# Nanobody design against a fluoroacetyl-CoA-specific thioesterase-like domain-containing protein

Target sequence: MSRLRPGLVGEVEAEVTEGMLAPGGRRVLSTPSMIGLMEGASTRAVDHLLPEGWLTVGYLVNVRHLAAAPLGSRVRARAELIEADGRRLVFRVEAWQGDKKLGEGIHERRIVELRRFLERAGGQ

Starting nanobody, numbered sequentially along the chain: EVQLVESGGGQVETGGSLRLSCQASGSTFVIQLMAWFRQRPGKEREFVATILRSKGTTTYGSSVKGRFTISRDNAKSTVYLQMNSLKPEDTAVYYCYAFHGMSPSWGQGTQVTVSS

Here is the predicted structure of the unmutated complex.
């Protein structure tokens, strides 16, 4: 945990596929899928630095979906750790298609012990 | 939006072996861990094995430790469960589990039956 400092960055890049589309026939990246990319970028920023037997879990998503990205386009998400306070991690997150900003906001994650996480997973 | 497809279940005699596979697809941007759970007849779903993506850390339920081995192929987004020295008590529906972001995904399950 002492290795987690503001400024750590993670990124995810993906092509928009059929499974990532918004409902309603517009054939564009859905808000949940954009958020998924942002969460993925956040885990890539920090999870490899945690002690063995620990992971991060998502706690809060507060983002704006600013623009559409069509099926087949390449999109990327970037997450920057801006605060680390005990087990609480705060990220600035963004999503892009080239130079077009698709979304931005704040994402919080909590550091949890794998053993405790597994105790909860069996119930749903 | 993550879909999990299990395979490799079936019937085997006591002492036998099976290998389960689970492939993740869909919106699988980063899966932080994959795991197997099982539900034995008349019992609650219970943890079997997990592997963390970040360091490859594995953890096993006490009833399977030493007999089962979880492994992964990150390039294929696939996790395997090698089950050796199977016992009738291992008879269960085995579920693949993936955690990504804030929520889990579950497979539909594959039946493993161990006959005496």

All structures and binding outcomes here come from computational prediction, not from measurement.

Variant 1. Val30Phe + Leu52Thr is predicted to impair binding. In the binder's CDR1 loop, Val30 rests against target Gly40 and Arg44, whereas the bulkier Phe lies against Gly36 and Leu37. In CDR2, Leu52 contacts target Gly53 and Leu114, but the shorter Thr only grazes Leu114. Binder Phe29 and Leu33 also lose contacts, so poorer packing is a likely cause. The starting design remains the running best.

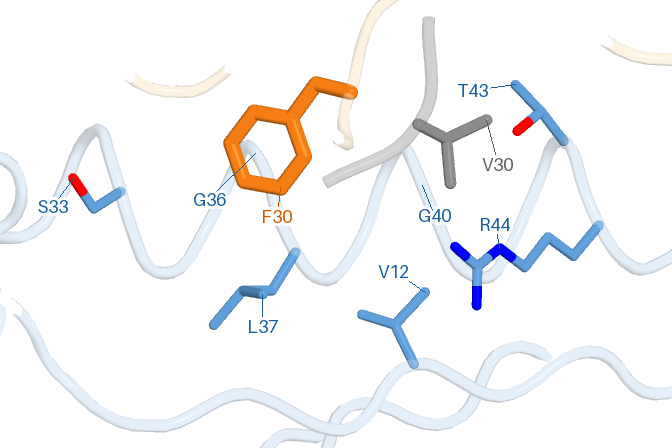
Val30Phe near target Gly36, Leu37, Gly40 and Arg44, with the old side chain gray, the new one orange and target residues blue. Each close-up shows one of several predicted models, with close polar atoms joined by dashes; the description keeps to bonds found in a majority of the models.

Variant 2. Phe29Asn + Val30Ile + Pro104Ser is predicted to be beneficial. Phe29 gives up its packing on target Ser33, Gly36 and Leu37, and Asn instead hydrogen-bonds to the backbone of target Glu13 and, through its own backbone, to Arg44. Ile30 now covers target Leu37 and Gly40. Glycine leaves a shallow patch on a helix, which a branched aliphatic side chain may fill well. Binder position 104 makes no lasting contact either way. All three replacements enter the running best.

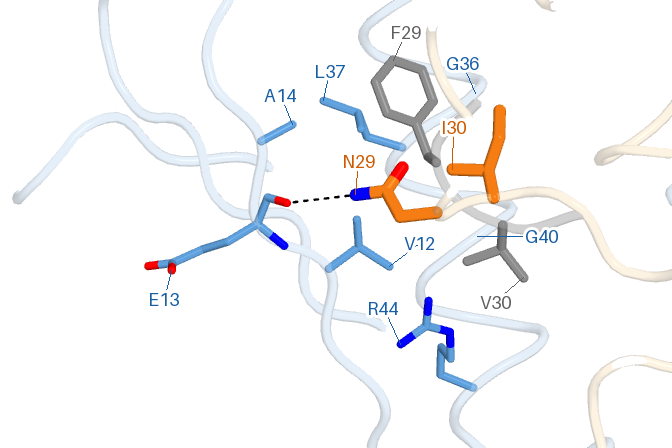
Phe29Asn + Val30Ile beside target Glu13, Leu37, Gly40 and Arg44.

Variant 3. Thr50Leu + Leu52Ile + Tyr97Phe is computed to be unfavorable. Leu50 meets the same target residues as Thr, Leu114 and Leu118, and Phe97 keeps tyrosine's contacts with target Phe117 and Ala121. Ile52, however, hardly reaches target Leu114, perhaps because it branches closer to the backbone than leucine. Binder Met102 also leaves target Tyr59. Variant 2 stays the running best.

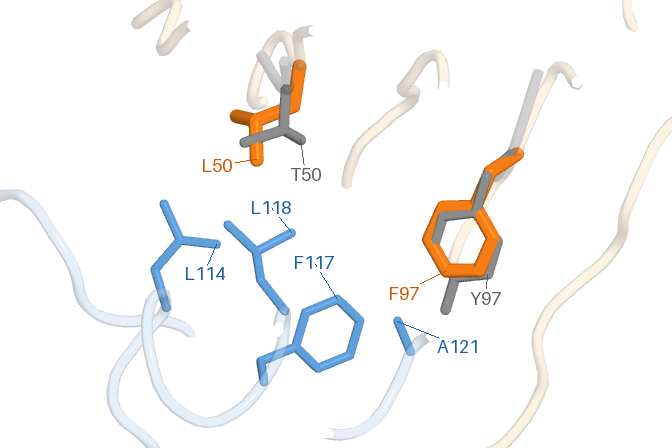
Thr50Leu + Tyr97Phe facing target Leu114, Phe117, Leu118 and Ala121.

Variant 4. Ile30Thr + Thr50Ser + Ser54Thr gives a predicted loss. Thr30 keeps target Gly40 but loses Leu37, and Ser50 keeps target Leu118 but loses Leu114. Thr54 sits against target Asp47 and His48 as serine does. Trimming nonpolar surface away from two target leucines probably costs more than binder Leu33 recovers by reaching Leu114. The replacements are dropped.

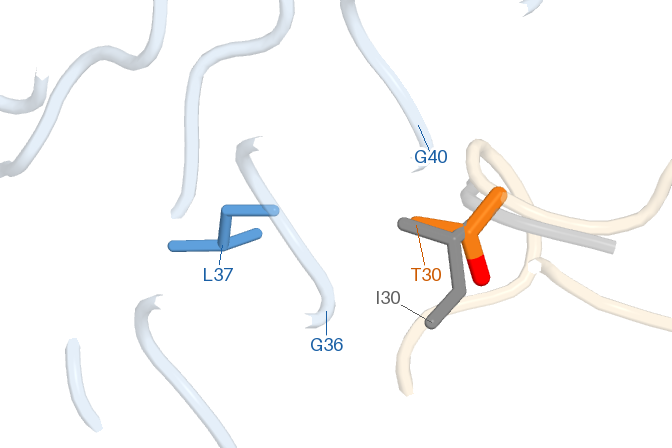
Ile30Thr next to target Gly36, Leu37 and Gly40.

Variant 5. Thr57Leu + Gly101Ser is predicted to be severely damaging. Leu57 leans on target Glu52, which Thr only brushes. In CDR3, Gly101 forms a backbone-to-backbone hydrogen bond with target Gly58; Ser loses this and bonds to Glu39 instead. Glycine may be needed to bring the two backbones so close. Binder Phe37 and Thr50 also lose contacts, and neither replacement is kept.

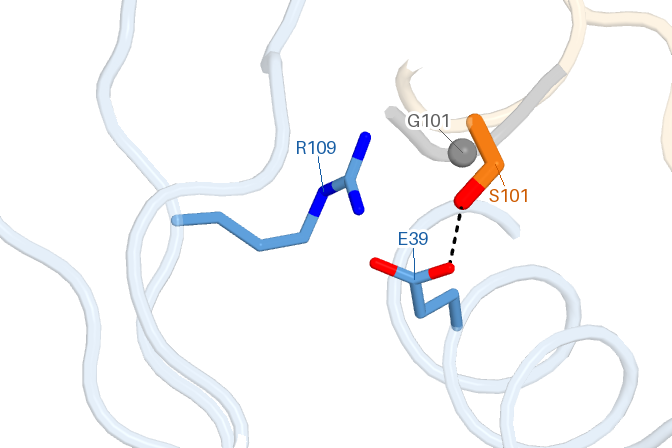
Gly101Ser with target Glu39 and Arg109.

Variant 6. Leu33Ile + Thr57Ile + Tyr97Arg brings a large predicted loss. In the running best, Leu33 and Tyr97 both press on target Phe117, Tyr97 also covers Ala121, and Thr57 makes only slight contact. The variant cannot be placed reliably on the target, so its contacts are unknown. A charged arginine at this nonpolar patch is one plausible problem. Nothing carries forward.

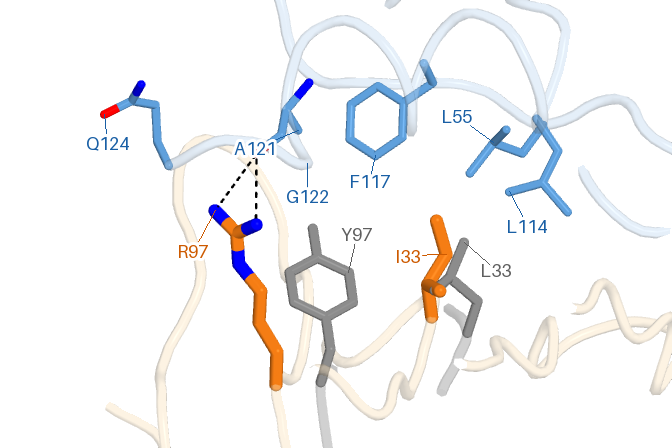
Leu33Ile + Tyr97Arg with target Leu55, Leu114, Phe117 and Ala121.

Variant 7. Asn29Pro + Tyr97Ile is computed to be strongly unfavorable. Proline, which has neither a polar side chain nor a backbone NH, touches target Gly36 but loses Asn29's bonds to Glu13 and Arg44. Ile97 fails to hold target Phe117 and Ala121, and binder Phe99 moves off target Leu55 and Val57 onto Ala121. Losing both polar and aromatic contacts may unsettle the pose. Variant 2 remains the running best.

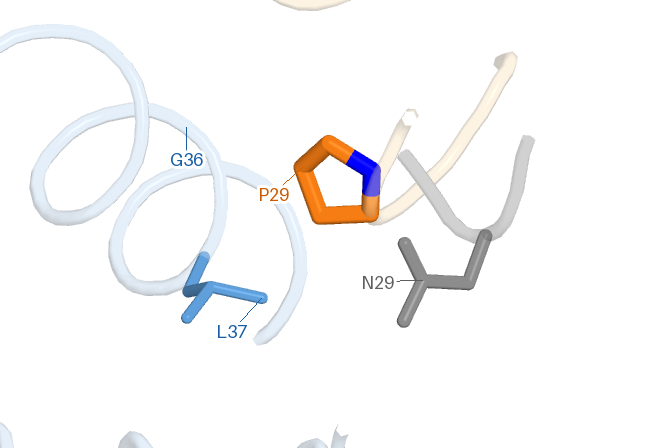
Asn29Pro near target Gly36 and Leu37, with the old binder laid onto the new pose.

Variant 8. Leu52Tyr + Lys55Asn is predicted to impair binding greatly. Tyr52 keeps target Leu114, adds Gly53 and hydrogen-bonds to the backbone of Trp54. Asn55 loses lysine's bond to the backbone of target Leu50, along with its potentially repulsive approach to Arg3. Binder Leu33, Phe37 and Thr50 each lose a contact with the target's C-terminal helix, suggesting that the ring's new interactions come at its neighbors' expense. Both replacements are discarded.

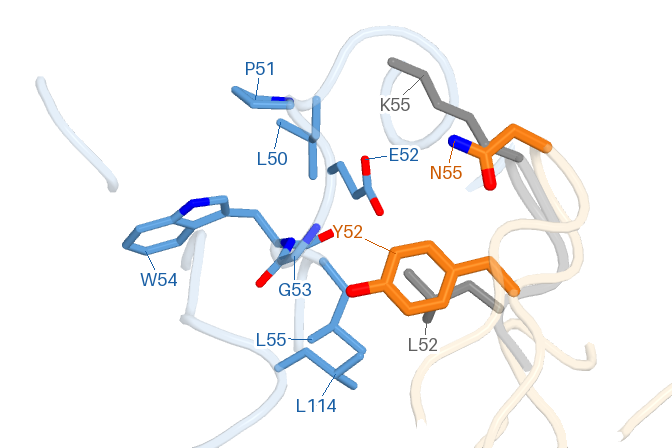
Leu52Tyr + Lys55Asn among target Leu50, Gly53, Trp54 and Leu114.

Variant 9. Leu52Met + Ser54Ala is predicted to improve binding. Met52 settles on target Leu55, where leucine contacts Leu114, and Ala54 keeps serine's contacts with target Asp47 and His48. Binder Lys55 gains packing on His48, while Thr50 loses Leu114. Flexible, unbranched methionine may adapt to this nonpolar site better than the other residues tried, though the two replacements cannot be separated. This variant becomes the running best.

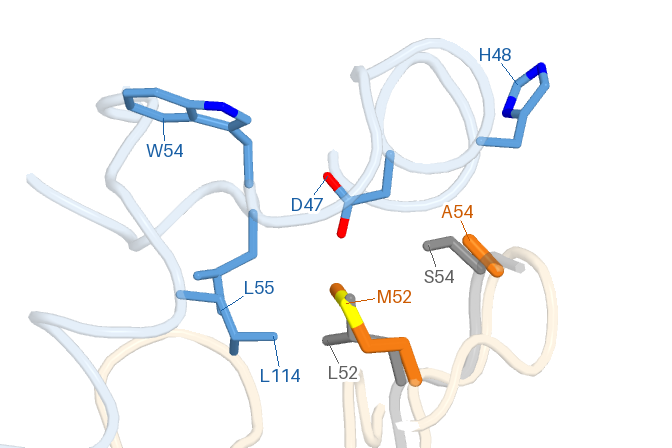
Leu52Met + Ser54Ala with target Asp47, His48, Leu55 and Leu114.

Variant 10. Ile30Ala + Ala54Val + Tyr97Thr is predicted to be highly deleterious. Ile30 by now spans target Gly36, Leu37 and Gly40, but Ala reaches only Gly36. Val54 keeps target His48 and loses Asp47, and Thr97 lets go of Phe117 and Ala121. Binder Ser27 and Asn29 make new hydrogen bonds, which apparently cannot offset the lost packing and Asn29's lost bond to target Glu13. Variant 9 stays the running best.

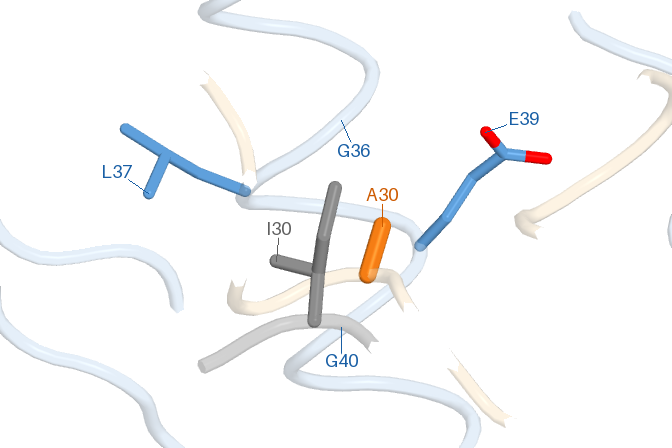
Ile30Ala over target Gly36, Leu37 and Gly40.

Variant 11. His100Tyr + Met102Ser yields a predicted gain. Binder position 100 has no persistent target contact with either residue. Met102 lies along target Gly58, Tyr59, Leu60 and Val61, whereas Ser keeps only Gly58 and hydrogen-bonds to Glu39 through both its side chain and its backbone. A hydroxyl and a backbone NH are good partners for a carboxylate, making serine the likelier source of the gain. Both replacements join the running best.

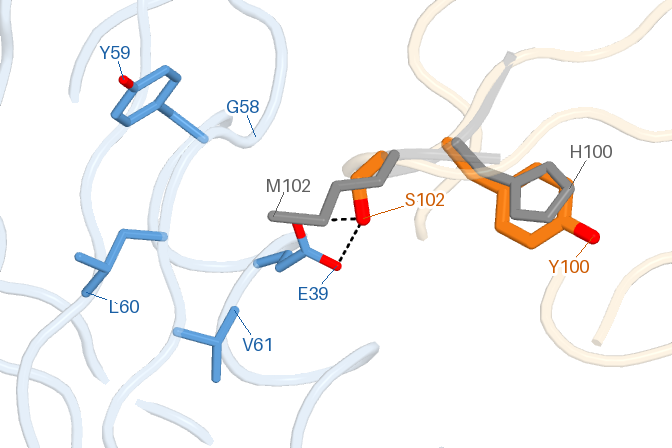
His100Tyr + Met102Ser beside target Glu39, Gly58, Tyr59, Leu60 and Val61.

Variant 12. Ile30Val + Thr59Ser + Gly101Asp is computed to be very unfavorable. Val30 touches target Leu37 and Gly40, against Gly36 and Gly40 for Ile, and binder position 59 only skims target Leu114 either way. Asp101 forms a salt bridge with target Arg109 and bonds to the Gly58 backbone, but it displaces glycine's own backbone bonds to both and puts negative charge beside Glu39. Binder Ser102 loses its backbone bond to Glu39, and Tyr97 leaves target Phe117. The salt bridge seems too little compensation, and the variant is set aside.

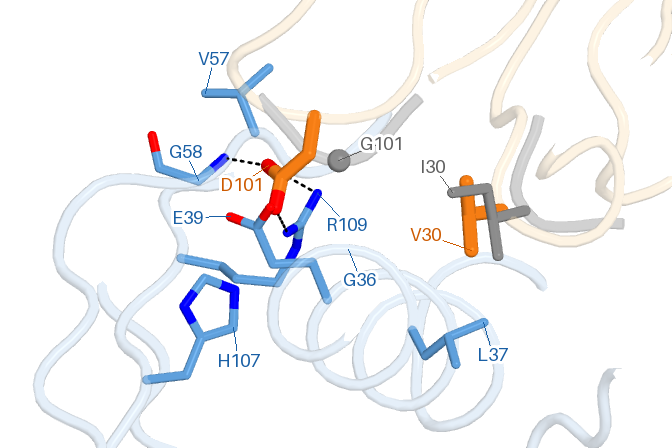
Ile30Val + Gly101Asp with target Gly36, Leu37, Glu39, Gly58 and Arg109.

Variant 13. Ile30Phe + Arg53Asp is predicted to be deleterious. Phe30 trades target Gly36 for Val12 and Leu37 while keeping Gly40, and neighboring binder Asn29 loses its bond to target Glu13. Arg53 hydrogen-bonds to target Thr43, lies against the like-charged Arg44 and forms a salt bridge with Asp47; Asp keeps none of these contacts. The ring may crowd CDR1, or Asp47 may repel the new charge. Neither replacement is retained.

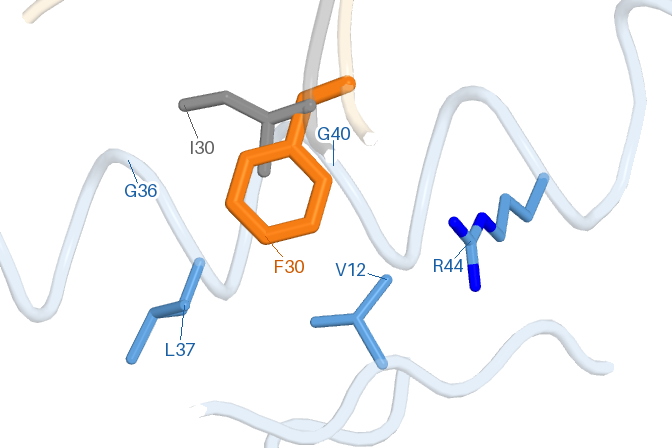
Ile30Phe near target Val12, Gly36, Leu37 and Gly40.

Variant 14. Ala54Val + Tyr97His + Ser102Gly is predicted to be strongly damaging. The replacements enlarge the binder residue against target Asp47, put a smaller, more polar ring in place of the one on Phe117 and Ala121, and remove the hydroxyl that bonds to Glu39. No dependable binding arrangement emerges, so contacts cannot show which matters most. Variant 11 remains the running best.

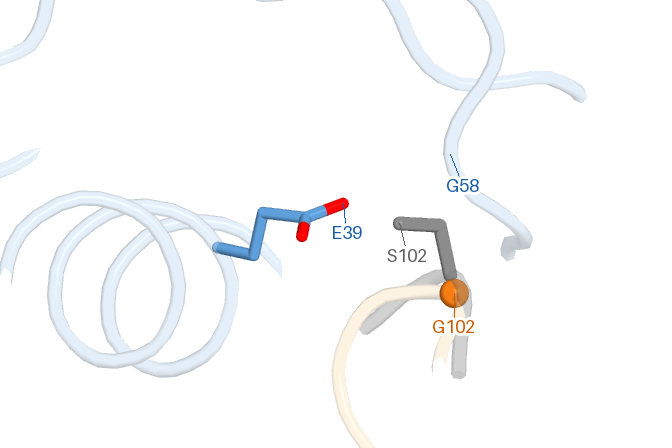
Ser102Gly with target Glu39 and Gly58.

Variant 15. Arg53Pro + Gly101Arg + Ser102Asn produces a steep predicted loss. Pro53 abandons arginine's contacts. Arg101 reaches target Pro32, Gly36 and Glu39 but forfeits glycine's backbone bonds to Gly58 and Arg109, while Asn102 bonds to the Gly58 backbone instead of Glu39. As with Ser and Asp, a side chain at binder position 101 appears to disrupt the backbone pairing. All three are dropped.

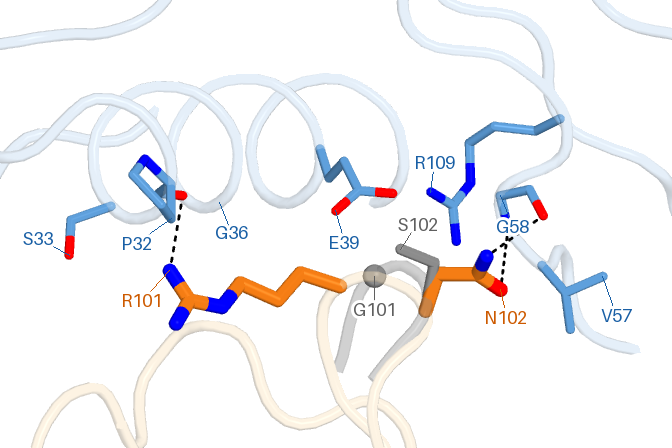
Gly101Arg + Ser102Asn among target Pro32, Gly36, Glu39, Gly58 and Arg109.

Variant 16. Arg53Thr + Thr57Ser is predicted to be neutral. Thr53 loses arginine's contacts with target Thr43, Arg44 and Asp47, and Ser57 brushes target Glu52 just as Thr does. Arginine's salt bridge may be largely cancelled by repulsion from Arg44, which would point to causes other than its loss in variants 13 and 15. The running best is unchanged.

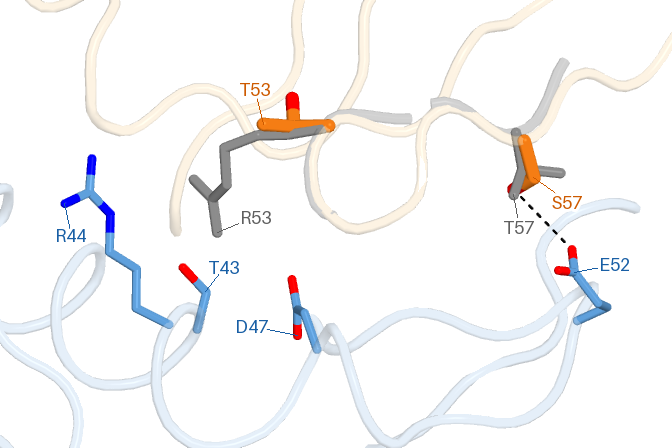
Arg53Thr + Thr57Ser with target Thr43, Arg44, Asp47 and Glu52.

The best design overall is variant 11, which has a confidently modelled interface and is predicted to bind far better than the start. It carries Phe29Asn + Val30Ile + Leu52Met + Ser54Ala + His100Tyr + Met102Ser + Pro104Ser.

Final sequence: EVQLVESGGGQVETGGSLRLSCQASGSTNIIQLMAWFRQRPGKEREFVATIMRAKGTTTYGSSVKGRFTISRDNAKSTVYLQMNSLKPEDTAVYYCYAFYGSSSSWGQGTQVTVSS

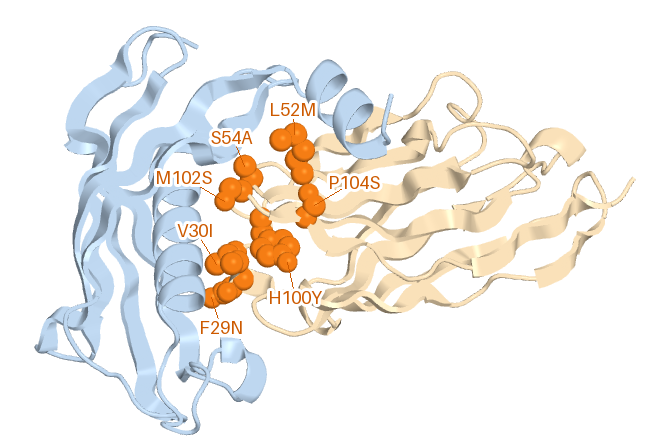
The final complex, with the target pale blue, the binder pale orange and side chains that differ from the start as orange spheres.

Every variant combines replacements, so preferences at single positions are inferences. The predictions favor a binder that covers the target's C-terminal helix (Leu114, Phe117, Leu118, Ala121 and Gly122) with nonpolar surface. Binder Phe37, Phe47, Thr50, Tyr97 and Phe99 supply it, together with a flexible Met52, which lies on Leu114 in the final model. Phe99 also reaches target Leu55 and Val57.

Along the target helix from Gly36 to His48, the predictions favor a mid-sized aliphatic Ile30 and a small Ala54, with Asn29 bonding to target Glu13 and Arg44. Binder Gln32, never varied, bonds to target Thr56 and Arg109. CDR3 does best with Gly101 paired to the target's Gly58 backbone and a small hydroxyl at position 102 facing Glu39, while Arg53 in CDR2 appears replaceable by threonine.

The changes to avoid are those that accompany predicted losses: any replacement tried for binder Tyr97 or Gly101, a ring or a smaller residue at position 30, tyrosine or a beta-branched residue at 52, and a beta-branched residue at 54. For this target, a new hydrogen bond or salt bridge seems a poor trade when it disturbs the surrounding packing or backbone pairing.